Side-chain changes in a minibinder against a DUF2247 protein

The starting design was a helical minibinder of 78 residues that laid its first and third helices against a DUF2247 domain-containing protein from Bacillales. Every structure and outcome here reflects how a prediction model saw the interface, and none was measured in a laboratory.

Target sequence: MIFSINIFKKNKINYDWKTLYVGFNLGLIKNSDITNYAVDFLGSHSESDNQNIVELAWGGNDIDYERLLRNILRESNVDDLVPDSDVWQLETRKWRFGILTDLEIMYQNDPEELLNKIAEVYADFDYPEDMDSFINYLTPKAGYDPSLYSPKENVARLMNYFNVFLNKEQQYLQKIA

Starting binder: MRRRSRRRRRRLSEEERKILARRIKVLLILVERYGGGNPEISEEAEDFIEELETDEEIDIEDALDKGRQIIKGIRENN

Predicted structure:
């Protein structure tokens, strides 16, 4: 699924070239999203004279978007943006949050289907432990017996954990970046 | 302009017009930033922008190539 970078603006989460690079490498954005960001960047940074940004803003099918992004990052002294780095993991959390927030809005009237979509995100992001408590196919923690509650009550319980998680994640991401 | 380029001219879809609008914005930024120091290149860029804004049928591939050549010229002369 491809998502718009506008999710960060809507949620007041800072994003920059690092966010685009990670999103591109995760397959979450299109070439046109990069081009649009580059055009907006040039418009708001009138003294910028970065050839890589200009080439991205022009766009086209014949340019190497990944290499141009890498060059921009290198010129900004961001040399270690690799999958195991803390910076990469932070940018990945921004994307996970944005995707989950869009899903919540899209499926707000269908919490069972929302939980199914959340479980897909869980798998797509390699089963992060901070999501375990609201995944609808995992065994609940000891002391909770779902057979003692209605299906609706069990869904509501998971939705509560998810909402708490989203609120915490938003506060963290808005503070850090 | 070559005759084969004219044979590829066609009406643009809405998506193609959005792409073109984005290119026009980039050219305007570059002409504003660099064009005042080289009137020949600035005039070429302005003529190209006018062509993109007024022609109902455009060869997208040819327009992209021309745009890249103009951008290269602006940057090389500044």
């Amino acid at each position: 699924m491809i998502f718009s970078i506008n999710i960060f603006k809507k949620n007041k989460i800072n994003y920059d070239w690092k966010t685009l690079y990670v999103g591109f490498n995760l397959g979450l954005i299109k070439n046109s999203d990069i081009t649009n960001y580059a055009v907006d960047f040039l418009g708001s940074h009138s003294e910028s004279d970065n050839q890589n940004i200009v080439e991205l803003a022009w766009g086209g099918n014949d340019i190497d978007y990944e290499r141009l992004l890498r060059n921009i990052l290198r010129e900004s002294n961001v040399d270690d943006l690799v999958p195991d780095s803390d910076v990469w993991q932070l940018e990945t959390r921004k994307w996970r949050f944005g995707i989950l927030t869009d899903l919540e809005i899209m499926y707000q009237n269908d919490p069972e289907e929302l939980l199914n979509k959340i479980a897909e995100v869980y798998a797509d992001f390699d089963y992060p432990e901070d999501m375990d408590s609201f995944i609808n196919y995992l065994t609940p923690k000891a002391g909770y017996d779902p057979s003692l509650y209605s299906p609706k009550e069990n869904v509501a319980r998971l939705m509560n954990y998810f909402n708490v998680f989203l609120n915490k994640e938003q506060q963290y991401l808005q503070k850090i970046a | 302009m070559r005759r084969r380029s004219r044979r590829r001219r066609r009406r643009l879809s809405e998506e193609e017009r959005k792409i073109l609008a984005r290119r026009i914005k980039v050219l305007l930024i570059l002409v504003e930033r660099y064009g005042g120091g080289n009137p020949e290149i600035s005039e070429e860029a302005e003529d190209f922008i006018e062509e993109l804004e007024t022609d109902e049928e455009i060869d997208i591939e040819d327009a992209l190539d021309k745009g890249r050549q103009i951008i290269k010229g602006i940057r090389e002369n500044n």

The binder's first helix ran across target Val39, Leu42, Val54 and Ala57. Binder Arg23, Leu27, Leu64, Arg68 and Ile71 surrounded target Trp58, while binder Arg33, Tyr34 and Arg75 made polar contacts with the target loop carrying Ser46, Ser48 and Asp49.

1. R23N shortened a binder arginine that rested against target Trp58 and hydrogen-bonded to its backbone. The variant ranked better and became the best design so far. Asparagine kept both interactions, while binder Leu30 eased away from target Val54. A shorter side chain may have made the same bond with less loss of freedom.

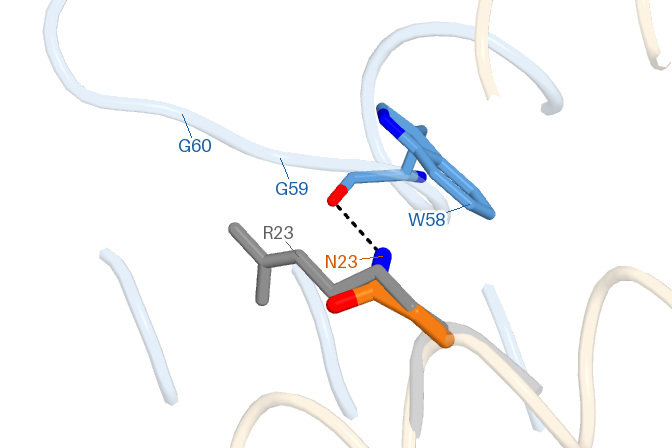
R23N beside target Trp58, Gly59 and Gly60, with the old side chain gray, the new one orange and target residues blue. Here and below, any dashes link polar atoms that lie close in one sampled model; some don't hold up in repeat predictions, and the text doesn't count them.

2. L64K and R68K put lysines at two third-helix positions that touched target Trp58. Predicted binding was far weaker, and the model could not place the binder reliably. Poorer cover for the tryptophan ring was one possible cause.

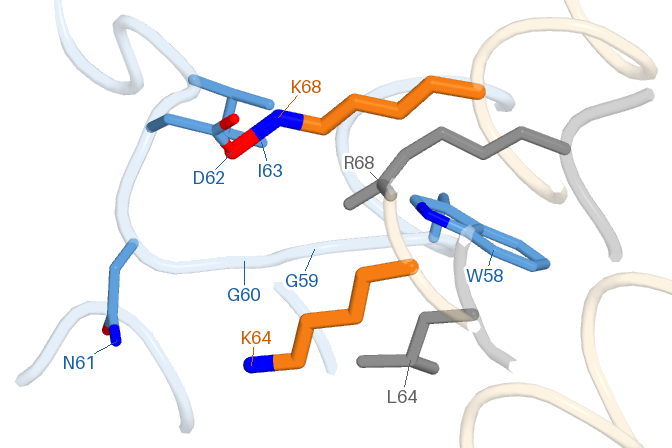
L64K and R68K near target Trp58 through Ile63.

3. E43Q neutralized a second-helix glutamate with no lasting target contact, while L64K and R68K again replaced two neighbors of target Trp58. Computed binding fell steeply, leaving no dependable pose. The added glutamine evidently did not rescue the lysine pair.

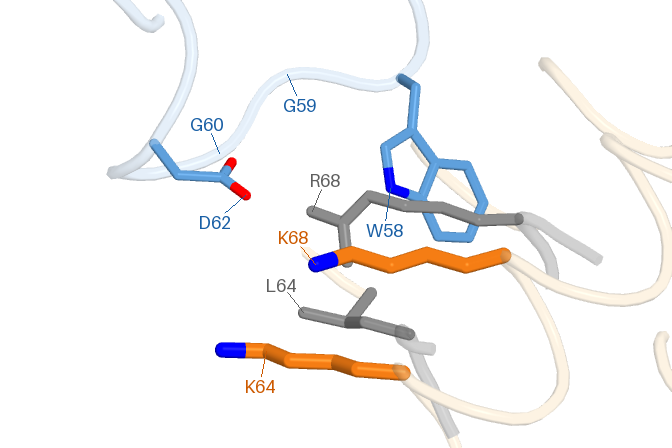
L64K and R68K with target Trp58, Gly59, Gly60 and Asp62.

4. K25L, I29L and R68K came together. Binder Lys25 had touched target Val39 and formed a salt bridge with Asp40, binder Ile29 had met target Leu42 and Gly43, and binder Arg68 had flanked target Trp58. The variant ranked far worse, with its placement uncertain. Losing the salt bridge or reshaping the nonpolar contact could have been responsible.

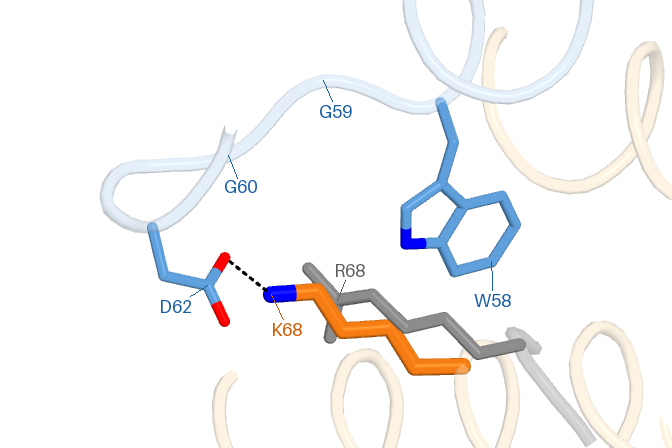
R68K near target Trp58, Gly59, Gly60 and Asp62.

5. L30H replaced a first-helix leucine that only grazed target Val54. By the model, this variant was much less likely to bind. No convincing pose emerged, suggesting that a polar ring suited this spot poorly, light though the leucine's contact had been.

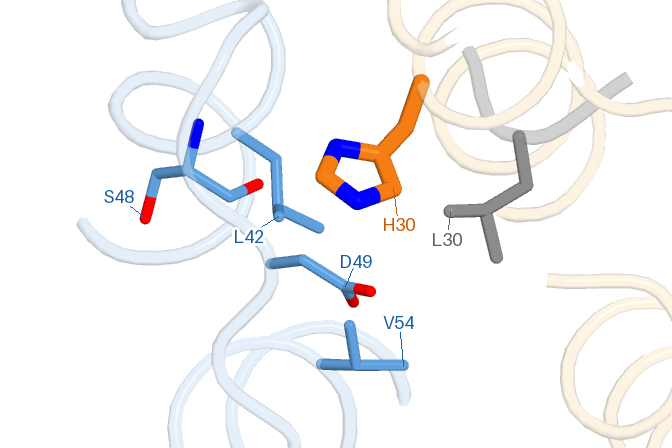
L30H overlaid on the earlier pose, with target Leu42, Ser48, Asp49 and Val54.

6. N23Y and R68K changed two binder residues lying against target Trp58, the asparagine also bonding to its backbone. Predicted binding was about the same, and neither change was kept. Both new residues touched the tryptophan. Tyrosine lost the hydrogen bond, but lysine paired with target Asp62, binder Arg22 bonded to the backbone of target Ala57 and Trp58, and binder Leu30 closed on target Val54. Gains and losses may have balanced.

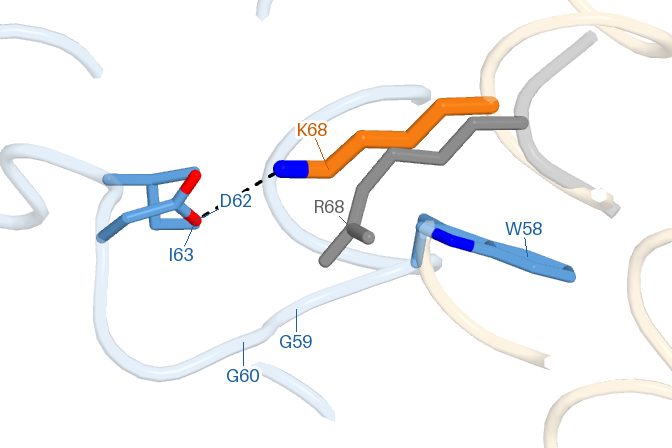
R68K among target residues including Trp58 and Asp62.

7. L27F and I71R altered two binder contacts with target Trp58, and R33L removed an arginine that hydrogen-bonded to the backbone of target Leu42 and Ser46. The ranking was far worse, and the binder's position became unclear. Leucine's side chain cannot make those bonds, although extra bulk or charge beside the tryptophan might also have mattered.

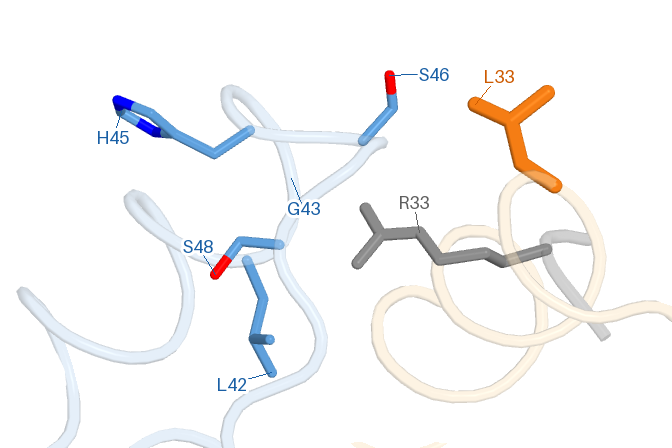
R33L overlaid on the earlier pose, near target Leu42, Ser46 and Ser48.

8. I24V trimmed a first-helix residue and E56D shortened one in a binder loop, neither in steady contact with the target. Computed binding went up greatly, and both joined R23N in the best design so far. The new residues made no steady target contact either, so the contacts did not explain the gain.

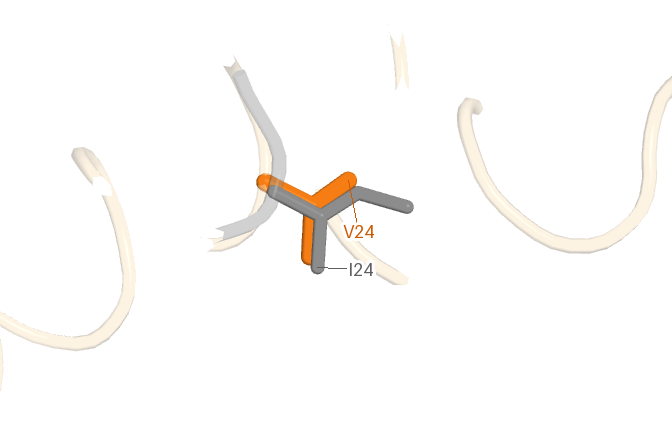
I24V, with no target residue near enough to draw.

9. L64K alone replaced the binder leucine that leaned on target Trp58 and hydrogen-bonded to it through its own backbone. Predicted binding was much weaker. Lysine preserved both interactions, but binder Arg22 lost its bond to target Asn36. The new charge formed no salt bridge, which may have made it costly in this setting.

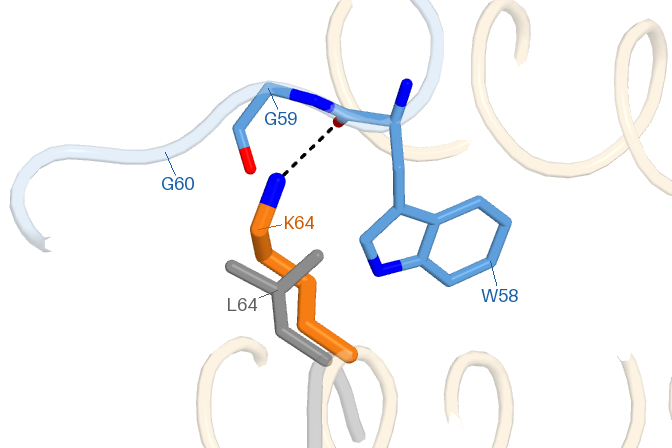
L64K beside target Trp58, Gly59 and Gly60.

10. N23Y, L64K and R68K changed three binder residues around target Trp58, of which the arginine also bonded to the backbone of target Gly59. The variant ranked better, and all three changes were carried forward. Both lysines formed salt bridges with target Asp62, and binder Tyr23 and Lys68 lay against the tryptophan. Binder Arg22 traded its bond to target Asn36 for bonds to the backbone of Ala57 and Trp58. Tyrosine may have supplied the packing that leucine gave up, although I24V and E56D also distinguished this design from variant 2.

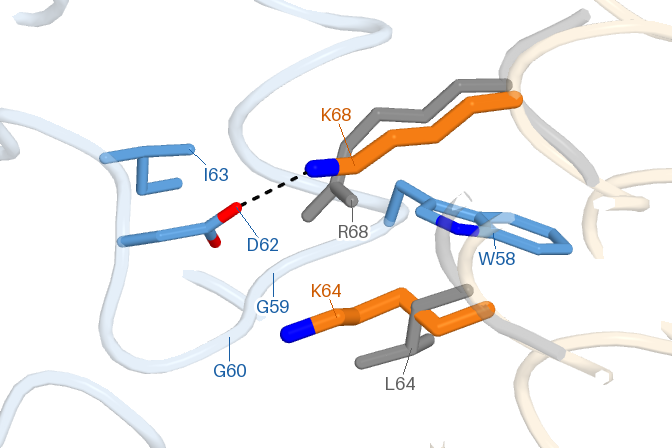
L64K and R68K with target residues including Trp58, Gly59 and Asp62.

11. I29L changed the binder isoleucine against target Leu42 and Gly43, and N78A changed the binder's terminal residue, which had no steady partner on the target. The model judged binding far less likely and found no trustworthy arrangement. Its place at the interface made I29L the likelier cause.

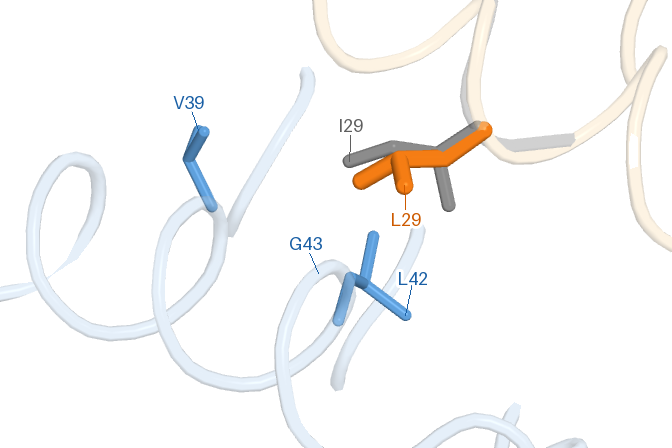
I29L overlaid on the earlier pose, with target Val39, Leu42 and Gly43.

12. Y34L removed a binder tyrosine that touched and hydrogen-bonded to target Asp49. The ranking hardly moved, so tyrosine stayed. Leucine made no steady target contact, and the third helix rearranged its interactions: binder Lys68 switched from target Asp62 to Glu55, binder Lys64 moved its hydrogen bond from target Trp58 to Gly59, and binder Ile71 left the tryptophan. The tyrosine's bond appeared dispensable.

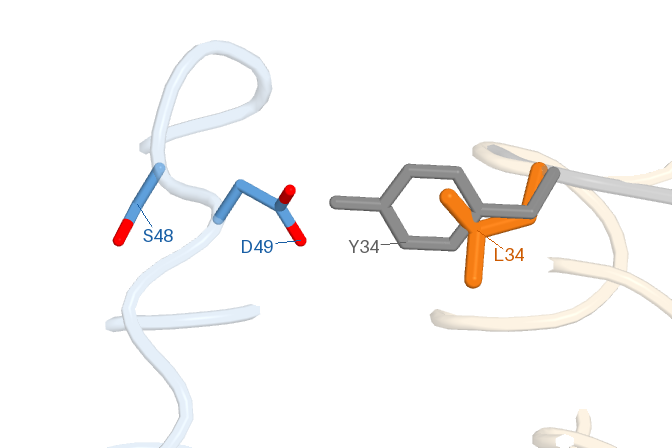
Y34L beside target Ser48 and Asp49.

13. I29L, facing target Leu42 and Gly43, was paired with I60V at a third-helix site lacking steady target contact. Computed binding dropped sharply, with no reliable placement. As in variants 4 and 11, leucine's different branching may have fitted this surface poorly, though I29L was never tested alone.

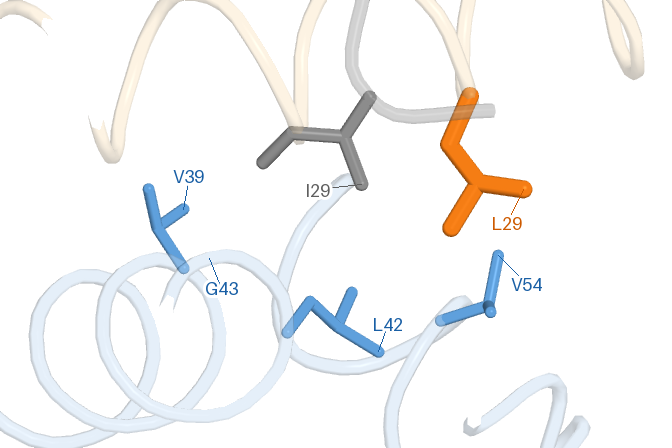
I29L near target Val39, Leu42, Gly43 and Val54.

14. S5T added a methyl group to a binder loop residue with no regular target contact. Predicted binding was essentially unchanged, and serine was retained. Threonine did not engage the target either.

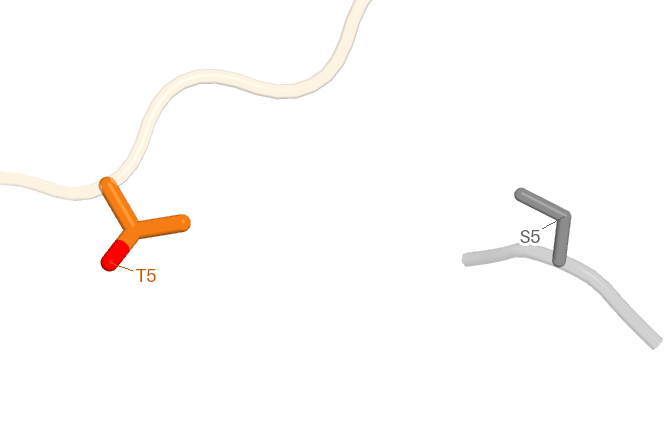
S5T with the old binder overlaid on the new pose and no target residue near enough to draw.

15. K25R, I29E and I71L replaced binder residues that met, respectively, target Val39 and Asp40, Leu42 and Gly43, and Trp58. This variant ranked far worse and could not be positioned with confidence. A charged glutamate against a nonpolar patch was a plausible cause, but the other changes could have contributed.

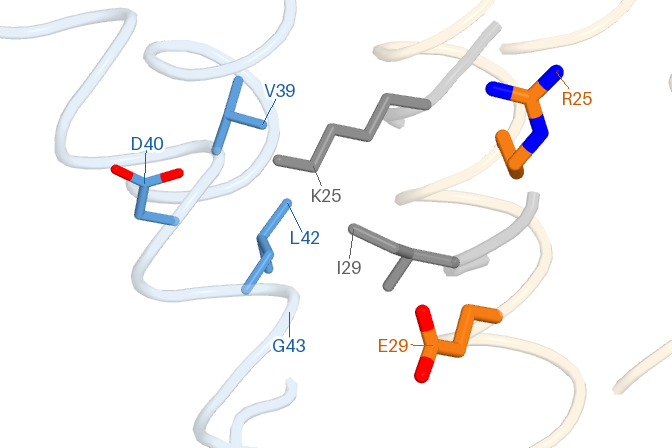
K25R and I29E overlaid on the earlier pose, with target Val39, Asp40, Leu42 and Gly43.

16. R22W, R33S and R75L removed three binder arginines. The first had bonded to the target backbone at Ala57 and Trp58, the second at Leu42, Ser46 and Ser48, and the third at Asp49, with which it also formed a salt bridge. Predicted binding weakened greatly, and the pose was uncertain. The replacements probably could not reproduce those long polar links.

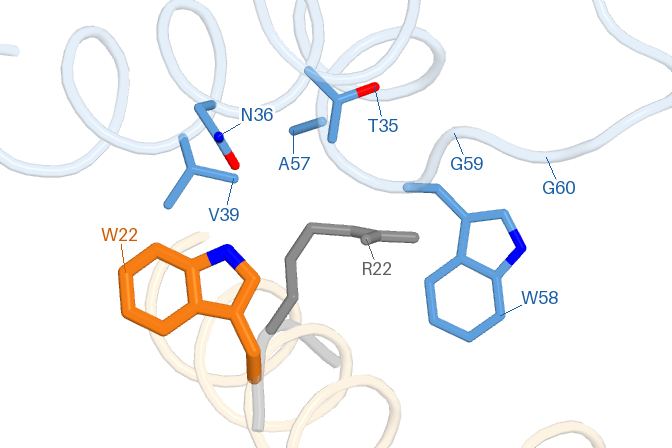
R22W near target residues including Thr35, Val39, Ala57 and Trp58.

The best design overall was variant 10, which ranked far better than the start and differed from it by R23Y, I24V, E56D, L64K and R68K.

Final binder: MRRRSRRRRRRLSEEERKILARYVKVLLILVERYGGGNPEISEEAEDFIEELETDDEIDIEDAKDKGKQIIKGIRENN

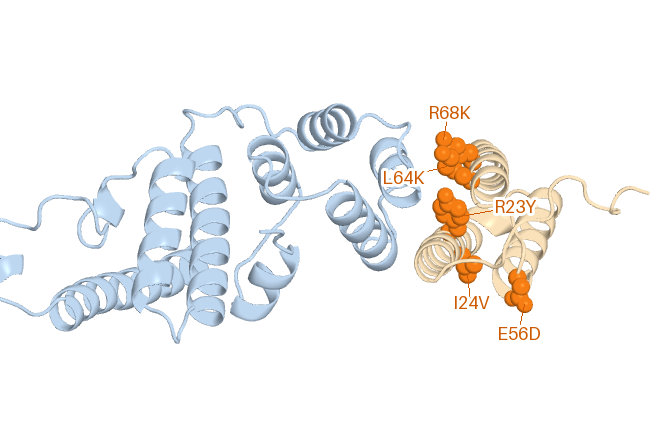
The final complex, with the target pale blue, the binder pale orange and side chains that differ from the start as orange spheres.

The predictions favored a binder that surrounded target Trp58, here with Tyr23, Val26, Leu27, Lys68 and Ile71. Binder lysines at 64 and 68 complemented target Asp62, but the pair was favored only alongside binder Tyr23, Val24 and Asp56. Along the first helix, the model preferred Ile29 against target Leu42 and Gly43, and nonpolar Leu30 against target Val54. Binder Arg22, Lys25, Arg33 and Arg75 supplied long, positive side chains for the target's backbone and acidic residues, although their individual worth was not isolated, while binder Tyr34 was replaceable. The predictions argued against histidine at binder position 30, L64K on its own, and combinations that replaced binder Ile29 or Arg33.